The target is Coil containing protein, with the sequence: MATEIKGESMIKVDLQKAKALAHGVRRAKRTEKFAPLDIKATIPGEAVEAENQRQVIRETDQAAQLLIDDAVDVDELKQTLNSL

The starting binder is a nanobody, numbered sequentially along the chain: EVQLVESGGGLVQPGGSLRLSCAASGFTLIAAFLYWVRQAPGKGLEWVSEITALTGRTKYPQSVRGRFTISRDNAKNTLYLQMNSLRPEDTAVYYCAKLKSIATRKYPTPDDLVRGQGTLVTVSS

Co-folded model of the target and the binder:
Amino acid sequence: MATEIKGESMIKVDLQKAKALAHGVRRAKRTEKFAPLDIKATIPGEAVEAENQRQVIRETDQAAQLLIDDAVDVDELKQTLNSL
Amino acid sequence: EVQLVESGGGLVQPGGSLRLSCAASGFTLIAAFLYWVRQAPGKGLEWVSEITALTGRTKYPQSVRGRFTISRDNAKNTLYLQMNSLRPEDTAVYYCAKLKSIATRKYPTPDDLVRGQGTLVTVSS
Repeated sequence: MATEIKGESMIKVDLQKAKALAHGVRRAKRTEKFAPLDIKATIPGEAVEAENQRQVIRETDQAAQLLIDDAVDVDELKQTLNSL
Repeated sequence: EVQLVESGGGLVQPGGSLRLSCAASGFTLIAAFLYWVRQAPGKGLEWVSEITALTGRTKYPQSVRGRFTISRDNAKNTLYLQMNSLRPEDTAVYYCAKLKSIATRKYPTPDDLVRGQGTLVTVSS
């Protein structure tokens, strides 16, 4: 493992890596939420409500993506993921 | 369609308190960037509070910090502004507002906002 020896550059690299990990968690949470709704969407009596719920997930995922991209530290990343 | 309906305005004496409500529909409240803005007679729009999507972090300009509190109730789909220690200069029409597109969240202009019809707050003896 290469040793990073400069402060601000190391902090920026660590945050960018943390953002990439946070996006992975975000996508995993999105997939988990969609899975049961994908099944319900194939059932005629449940499809409209399932699609409404899928739209809520899309809107919250889009907001989460932007909050992760905008985060200035790891605490903000954690707050965003915990809100999901 | 996005709808925002403000209520709770009225006449209040200096030092008093008032709570504004904003009934929202047509969008997912917790996923939106939400604001209270106000317009005093003959003036432009002034930002007075912000609550961020999801996390609910709040921001206030110095003119109202410590006196105003923005909050939301996602179950009731309602945004609130608690106003304490009111001053005559707080007299204005107050609007709740939603950002039209989250792409402009950092530097929104009045054209980037959907707002309601407003509710009048008058602070006077």

All structures here are predicted, and every effect on binding is a computed judgment of the modelled interface, with nothing measured.

The first mutant carries T28E in the binder's CDR1, and it comes out behind the starting design in the prediction. Thr28 hydrogen-bonds to target Glu59, partly through the backbone. Glutamate gives up that bonding and rests against target Val56. Putting one carboxylate near another probably adds to the cost, which new contacts elsewhere, including a salt bridge from binder Arg57 to target Glu76, do not make up.

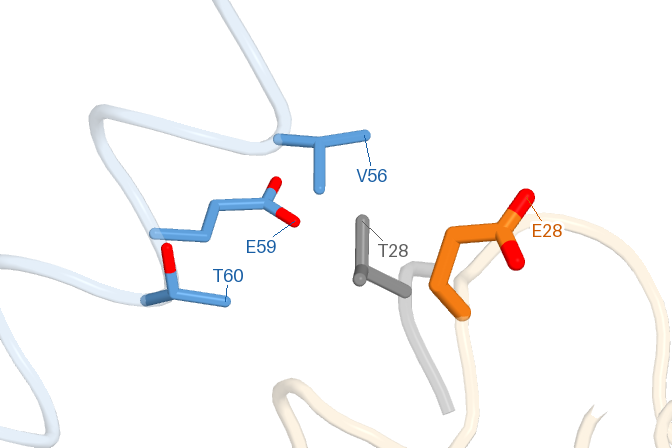
T28E, with the old side chain in gray, the new one in orange, and target Val56, Glu59 and Thr60 in blue. Here and below, any dashes link polar atoms that lie close in one sampled model; the discussion ignores those that don't recur across predictions.

With L54S in CDR2 and R105N in CDR3, predicted affinity is far lower. Binder Leu54 normally lies along a target helix, against Thr60, Ala63, Ala64 and Leu67, while Arg105 touches target Leu66 and pairs with Asp70. The mutant cannot be placed reliably on the target. Losing either the hydrophobic side chain or the charge could be responsible.

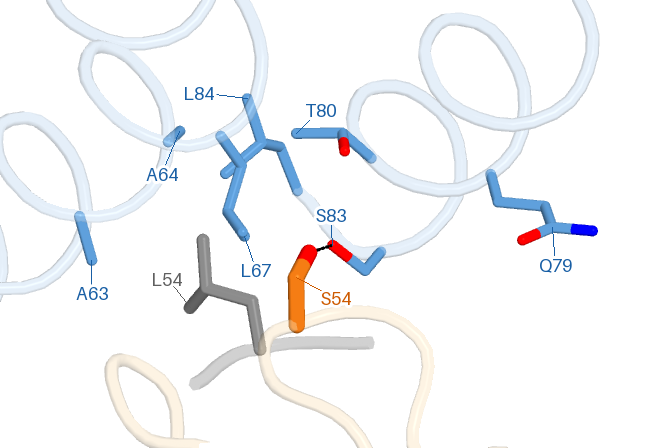
L54S, shown with target Ala63, Ala64, Leu67, Ser83 and Leu84.

F27R, in CDR1, is predicted to be severely damaging. Binder Phe27 only grazes target Glu59, and arginine makes a salt bridge to it, but the neighbouring Thr28 loses its hydrogen bonding to that same glutamate. Binder Leu54 also shifts from target Ala63 toward Ser83 and Leu84. A phenylalanine here often supports the CDR1 fold, so the salt bridge may come at the expense of loop shape.

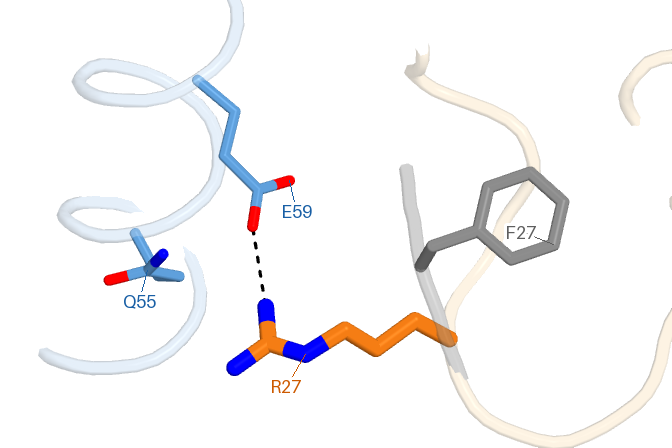
F27R beside target Gln55 and Glu59.

Combining T104R and K106L in CDR3 is predicted to weaken binding. Position 104 makes no consistent contact with the target as either threonine or arginine. Binder Lys106, though, forms a salt bridge with target Asp70, and leucine finds nothing to replace it. That lost charge pair is the likelier cause, although the two mutations are not separated here.

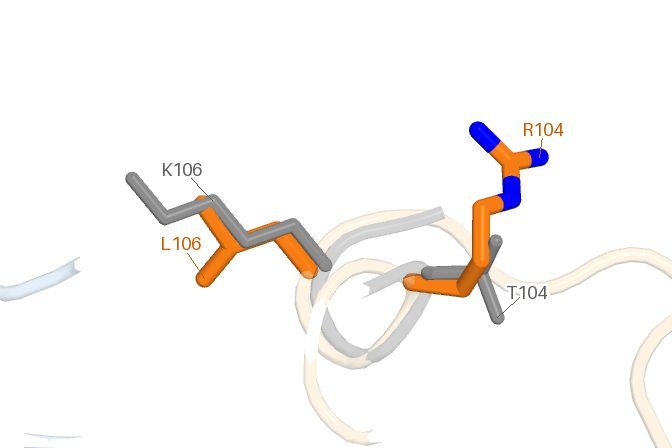
K106L and T104R, with the old binder laid onto the new pose and no target residue near enough to draw.

A103R, also in CDR3, leaves predicted affinity about where it was. Neither alanine nor arginine settles against the target, and the only contact lost is between binder Ile102 and target Gln62. The position seems to have room for a long, charged side chain without making use of it. The mutation is not kept.

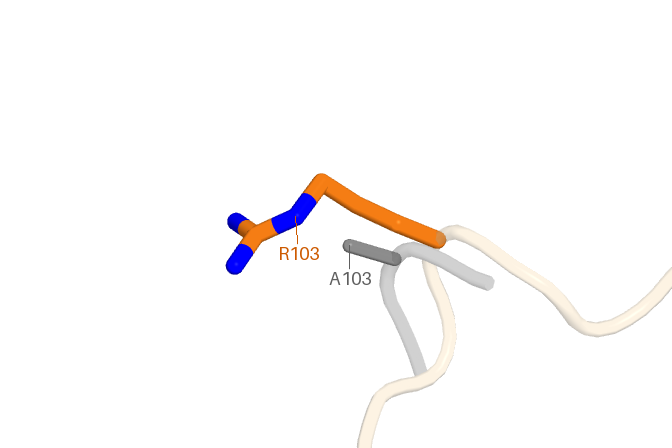
A103R, with the old binder superimposed on the new pose and no target residue within drawing range.

The mutant with L54D and K106R comes out far behind in the prediction. It alters both the hydrophobic contact of binder Leu54 and the residue that pairs with target Asp70. No dependable bound arrangement emerges, so there are no new contacts to read. Chemically, aspartate for leucine is much the harsher exchange, since arginine preserves the charge of lysine.

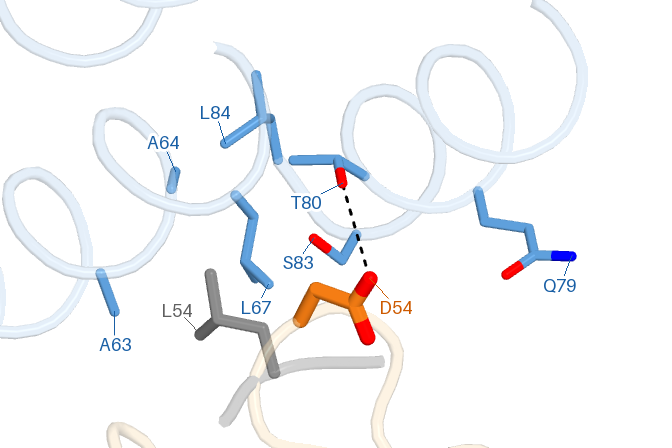
L54D among target Ala63, Ala64, Leu67, Gln79, Thr80, Ser83 and Leu84.

L54D alone is likewise predicted to weaken binding greatly, so it suffices to explain the previous result. Again the binder's position on the target is uncertain. Leucine covers a largely nonpolar patch around target Ala63, Ala64 and Leu67. Aspartate is shorter, and would presumably have to shed water there with no positive charge to compensate.

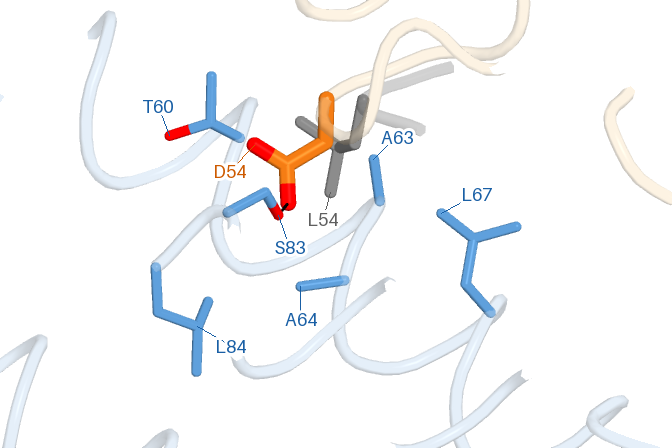
L54D with target Thr60, Ala63, Ala64, Leu67, Ser83 and Leu84.

K106R on its own is predicted to be tolerated, with no real gain or loss. Arginine keeps the salt bridge to target Asp70, hydrogen-bonds to its backbone and also pairs with Glu76. Meanwhile binder Ile102 trades target Gln62 for Ala63, and Arg105 trades Leu66 for Leu67. Keeping a positive charge near Asp70 appears to matter more than adding polar contacts, and lysine stays.

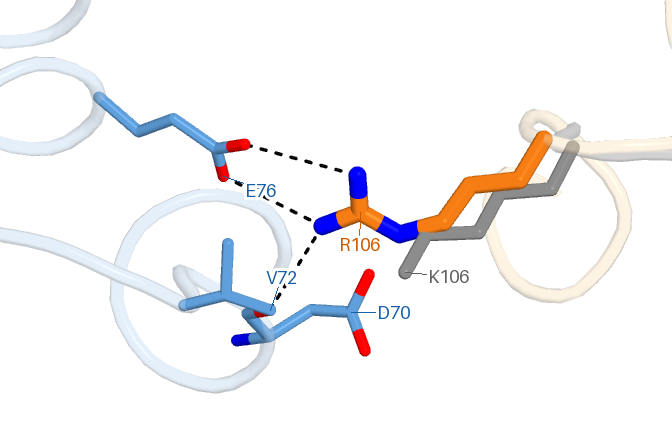
K106R near target Asp70, Val72 and Glu76, with the old binder laid onto the new pose.

For L54M, predicted affinity is lower. Methionine keeps leucine's contacts with target Thr60, Ala63 and Leu67 but misses Ala64. The binder's CDR3 also loosens: Ile102 leaves target Gln62, Arg105 leaves Leu66, and Lys106 loses its bridge to Asp70. In this setting, the longer side chain may seat the whole binder a little differently.

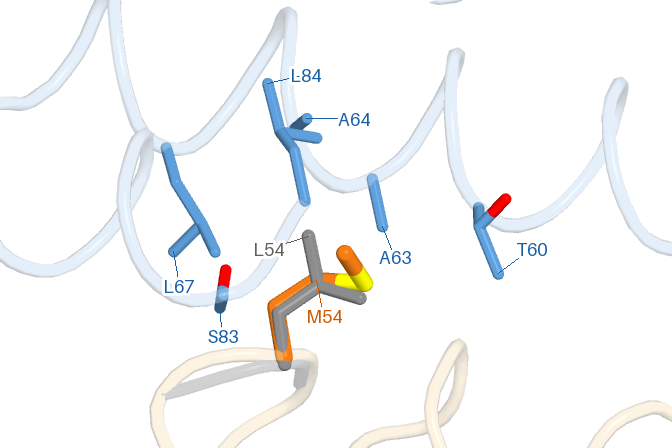
L54M alongside target Thr60, Ala63, Ala64 and Leu67.

Together, the CDR2 mutations A53V and T55Q are predicted to be highly damaging. Locally they look harmless: valine presses against target Leu67, which alanine only brushed, and glutamine keeps threonine's contact with target Gln79 while bonding to its backbone and reaching Ser83. Yet CDR3 loses the same contacts as with L54M. Extra bulk in CDR2 may lever it away, though the contacts do not explain why the penalty is so much larger.

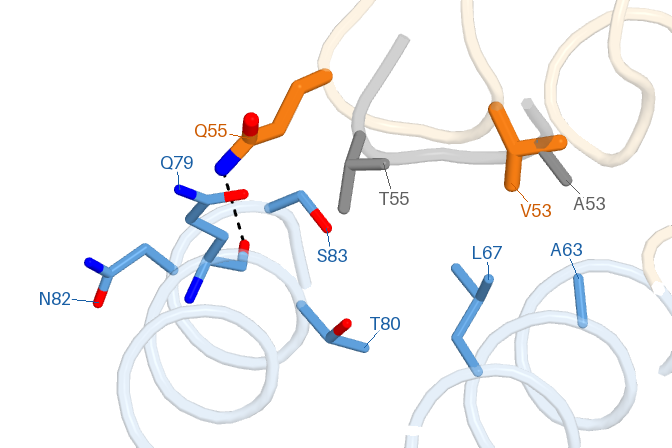
T55Q and A53V with target Ala63, Leu67, Gln79 and Ser83.

Pairing T28H with L54S puts the binder far behind in the prediction. The mutations replace the threonine that bonds to target Glu59 and the leucine that covers the nonpolar patch, and the resulting complex is too uncertain to interpret. Serine at 54 has now accompanied a large drop with two different partners, which implicates it without isolating it. The starting sequence remains the best design so far.

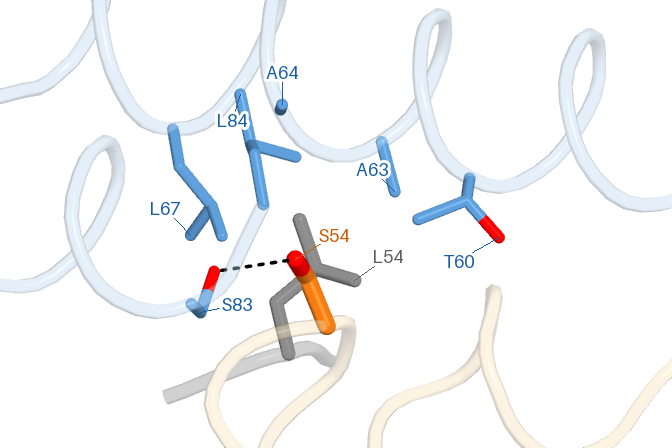
L54S with target Thr60, Ala63, Ala64 and Leu67.

The mutant combining L29F in CDR1 with R105Y in CDR3 comes out ahead in the prediction. Tyrosine keeps arginine's contact with target Leu66 and replaces the salt bridge to Asp70 with a hydrogen bond. A ring tipped with a hydroxyl plausibly suits this pairing of leucine and carboxylate, especially with binder Lys106 still supplying the charge. Residue 29 has no stable target contact before or after, but could influence the shape of CDR1: Thr28 gains contact with target Val56 and loses its backbone hydrogen bond with Glu59. Binder Arg57 also pairs with target Glu76. The credit cannot be divided, and both mutations pass into the best design so far.

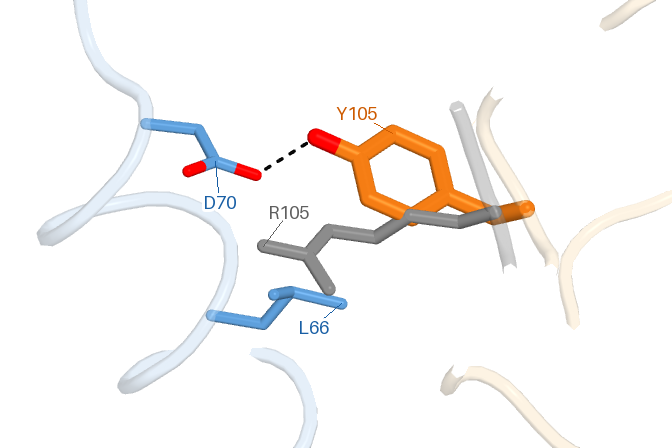
R105Y next to target Leu66 and Asp70.

On that background, T28Y and F33M in CDR1 are predicted to weaken binding. Tyrosine spreads over target Gln55, Val56 and Glu59 but lacks threonine's hydrogen bond to Glu59. Methionine holds on to target Leu67 while losing the contact Phe33 had with Leu66. Either loss could matter, and the first echoes T28E.

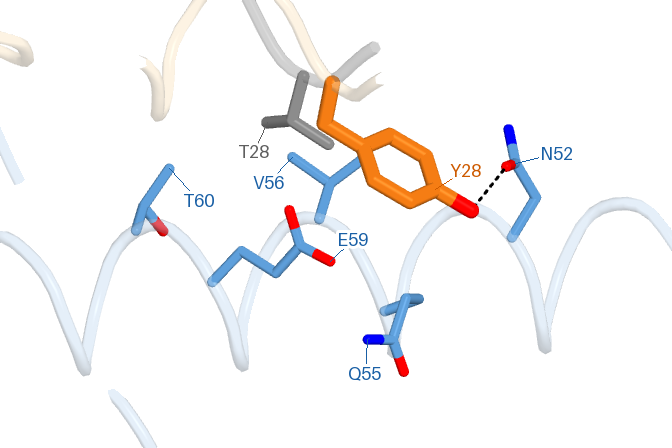
T28Y with target Gln55, Val56, Glu59 and Thr60.

K106R, now beside Tyr105, comes out level with the best design so far in the prediction. Arginine simply takes over lysine's salt bridge to target Asp70. As before, either basic side chain seems to serve, and lysine is retained.

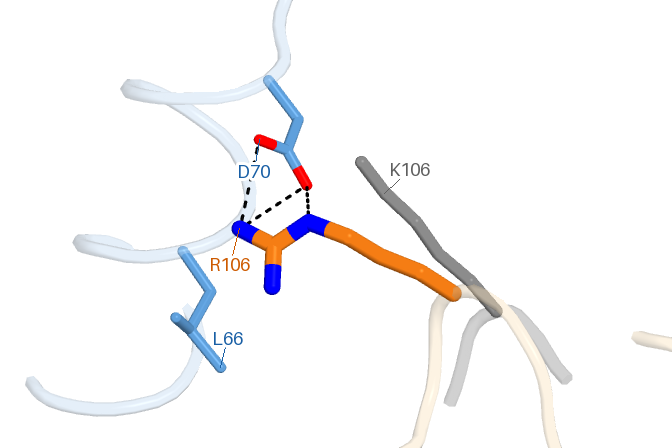
K106R with target Leu66 and Asp70.

L54M together with T55S is predicted to be tolerated, with little net change. Methionine covers target Ala63, Ala64 and Leu67 as leucine does, and extends to Thr60, Ser83 and Leu84. Serine exchanges threonine's contacts with target Gln79 and Thr80 for hydrogen bonding to Ser83. A smaller neighbour may give methionine room it lacked earlier, but the background has changed too. Neither mutation is carried forward.

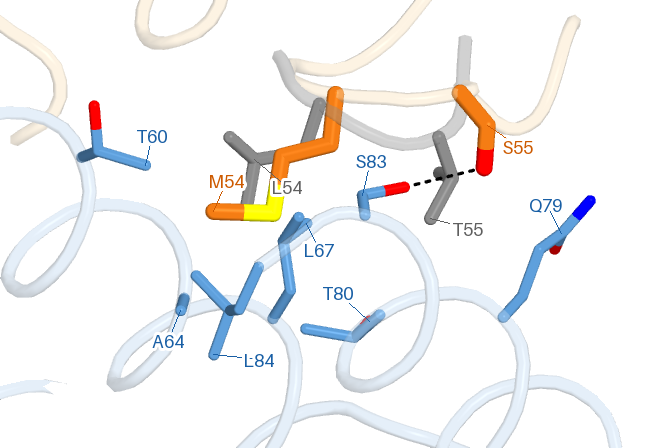
L54M and T55S with target Thr60, Ala64, Leu67, Gln79, Thr80, Ser83 and Leu84.

With T104K in CDR3, predicted affinity is higher. Like threonine, lysine makes no lasting contact with the target, so no direct interaction explains the gain. Elsewhere, binder Leu54 picks up target Thr60 and Ile102 picks up Ala63. A change in loop conformation or longer-range attraction to this acidic face is possible, and any similar benefit from T104R could have been masked by K106L. Lys104 joins the best design so far.

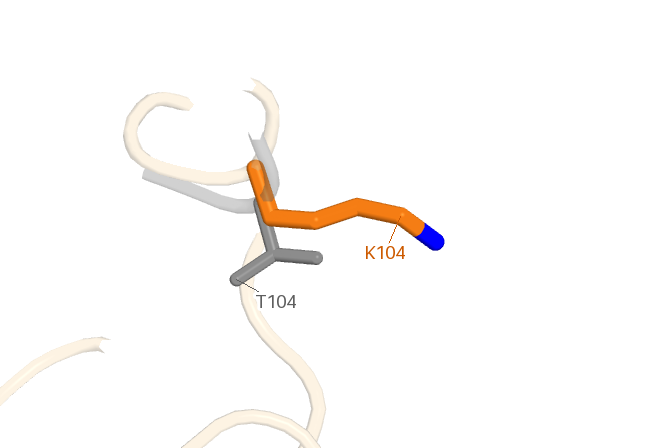
T104K, with no target residue close enough to be shown.

T52I, in CDR2, is predicted to be advantageous. Threonine scarcely reaches target Leu67, whereas isoleucine sits against it. Binder Leu54 moves off target Ala63 and Leu67 to meet Ser83, with a backbone hydrogen bond there, and Arg57 loses its hydrogen bond to target Gln79. Isoleucine keeps threonine's branched shape but is larger and fully nonpolar, which probably makes it a better cover for Leu67. The mutation is kept.

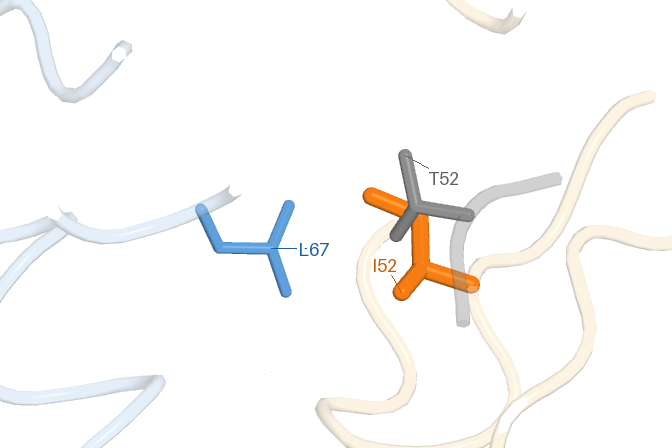
T52I beside target Leu67.

The best design overall carries L29F, T52I, T104K and R105Y, and comes out far ahead of the start in the prediction, with a confidently modelled interface: EVQLVESGGGLVQPGGSLRLSCAASGFTFIAAFLYWVRQAPGKGLEWVSEIIALTGRTKYPQSVRGRFTISRDNAKNTLYLQMNSLRPEDTAVYYCAKLKSIAKYKYPTPDDLVRGQGTLVTVSS

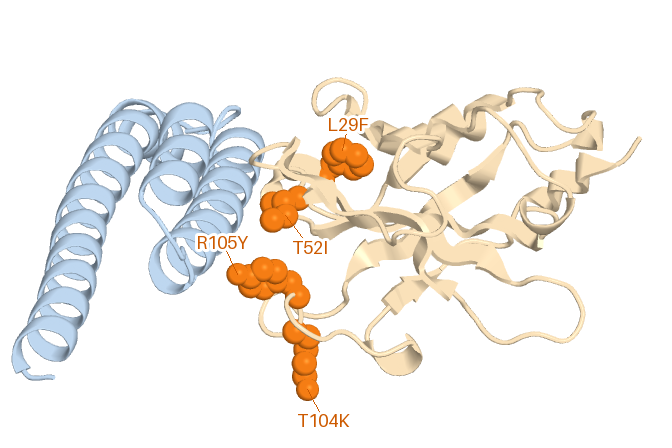
The whole final complex, with the target in pale blue, the binder in pale orange, and side chains that differ from the start as orange spheres.

What the predictions favor against this target is a nonpolar centre with specific polar contacts around it. Binder Phe33 and Ile52 cover target Leu67, Ile102 lies against Ala63 and Leu66, and Leu54 reaches from Thr60 and Ala64 across to Ser83 and Leu84. Position 54 calls for a hydrophobic side chain, with leucine the most dependable and methionine acceptable only in some settings.

Around that centre, the target's acidic residues are best met by hydrogen-bond donors and positive charges: binder Thr28 for Glu59, Arg57 for Glu76, and Tyr105 with either lysine or arginine at 106 for Asp70. Tyr105 is supported only in combination with Phe29, and Lys104 is favored despite having no direct partner. The predictions argue against small polar or acidic residues at 54, arginine at 27, and enlarging 53 and 55 together, as well as changes that cost the hydrogen bond to target Glu59 or the salt bridge from 106 to Asp70. A new contact at the mutated site is a poor guide on its own, since several mutants gain one and still fall behind as existing contacts slip.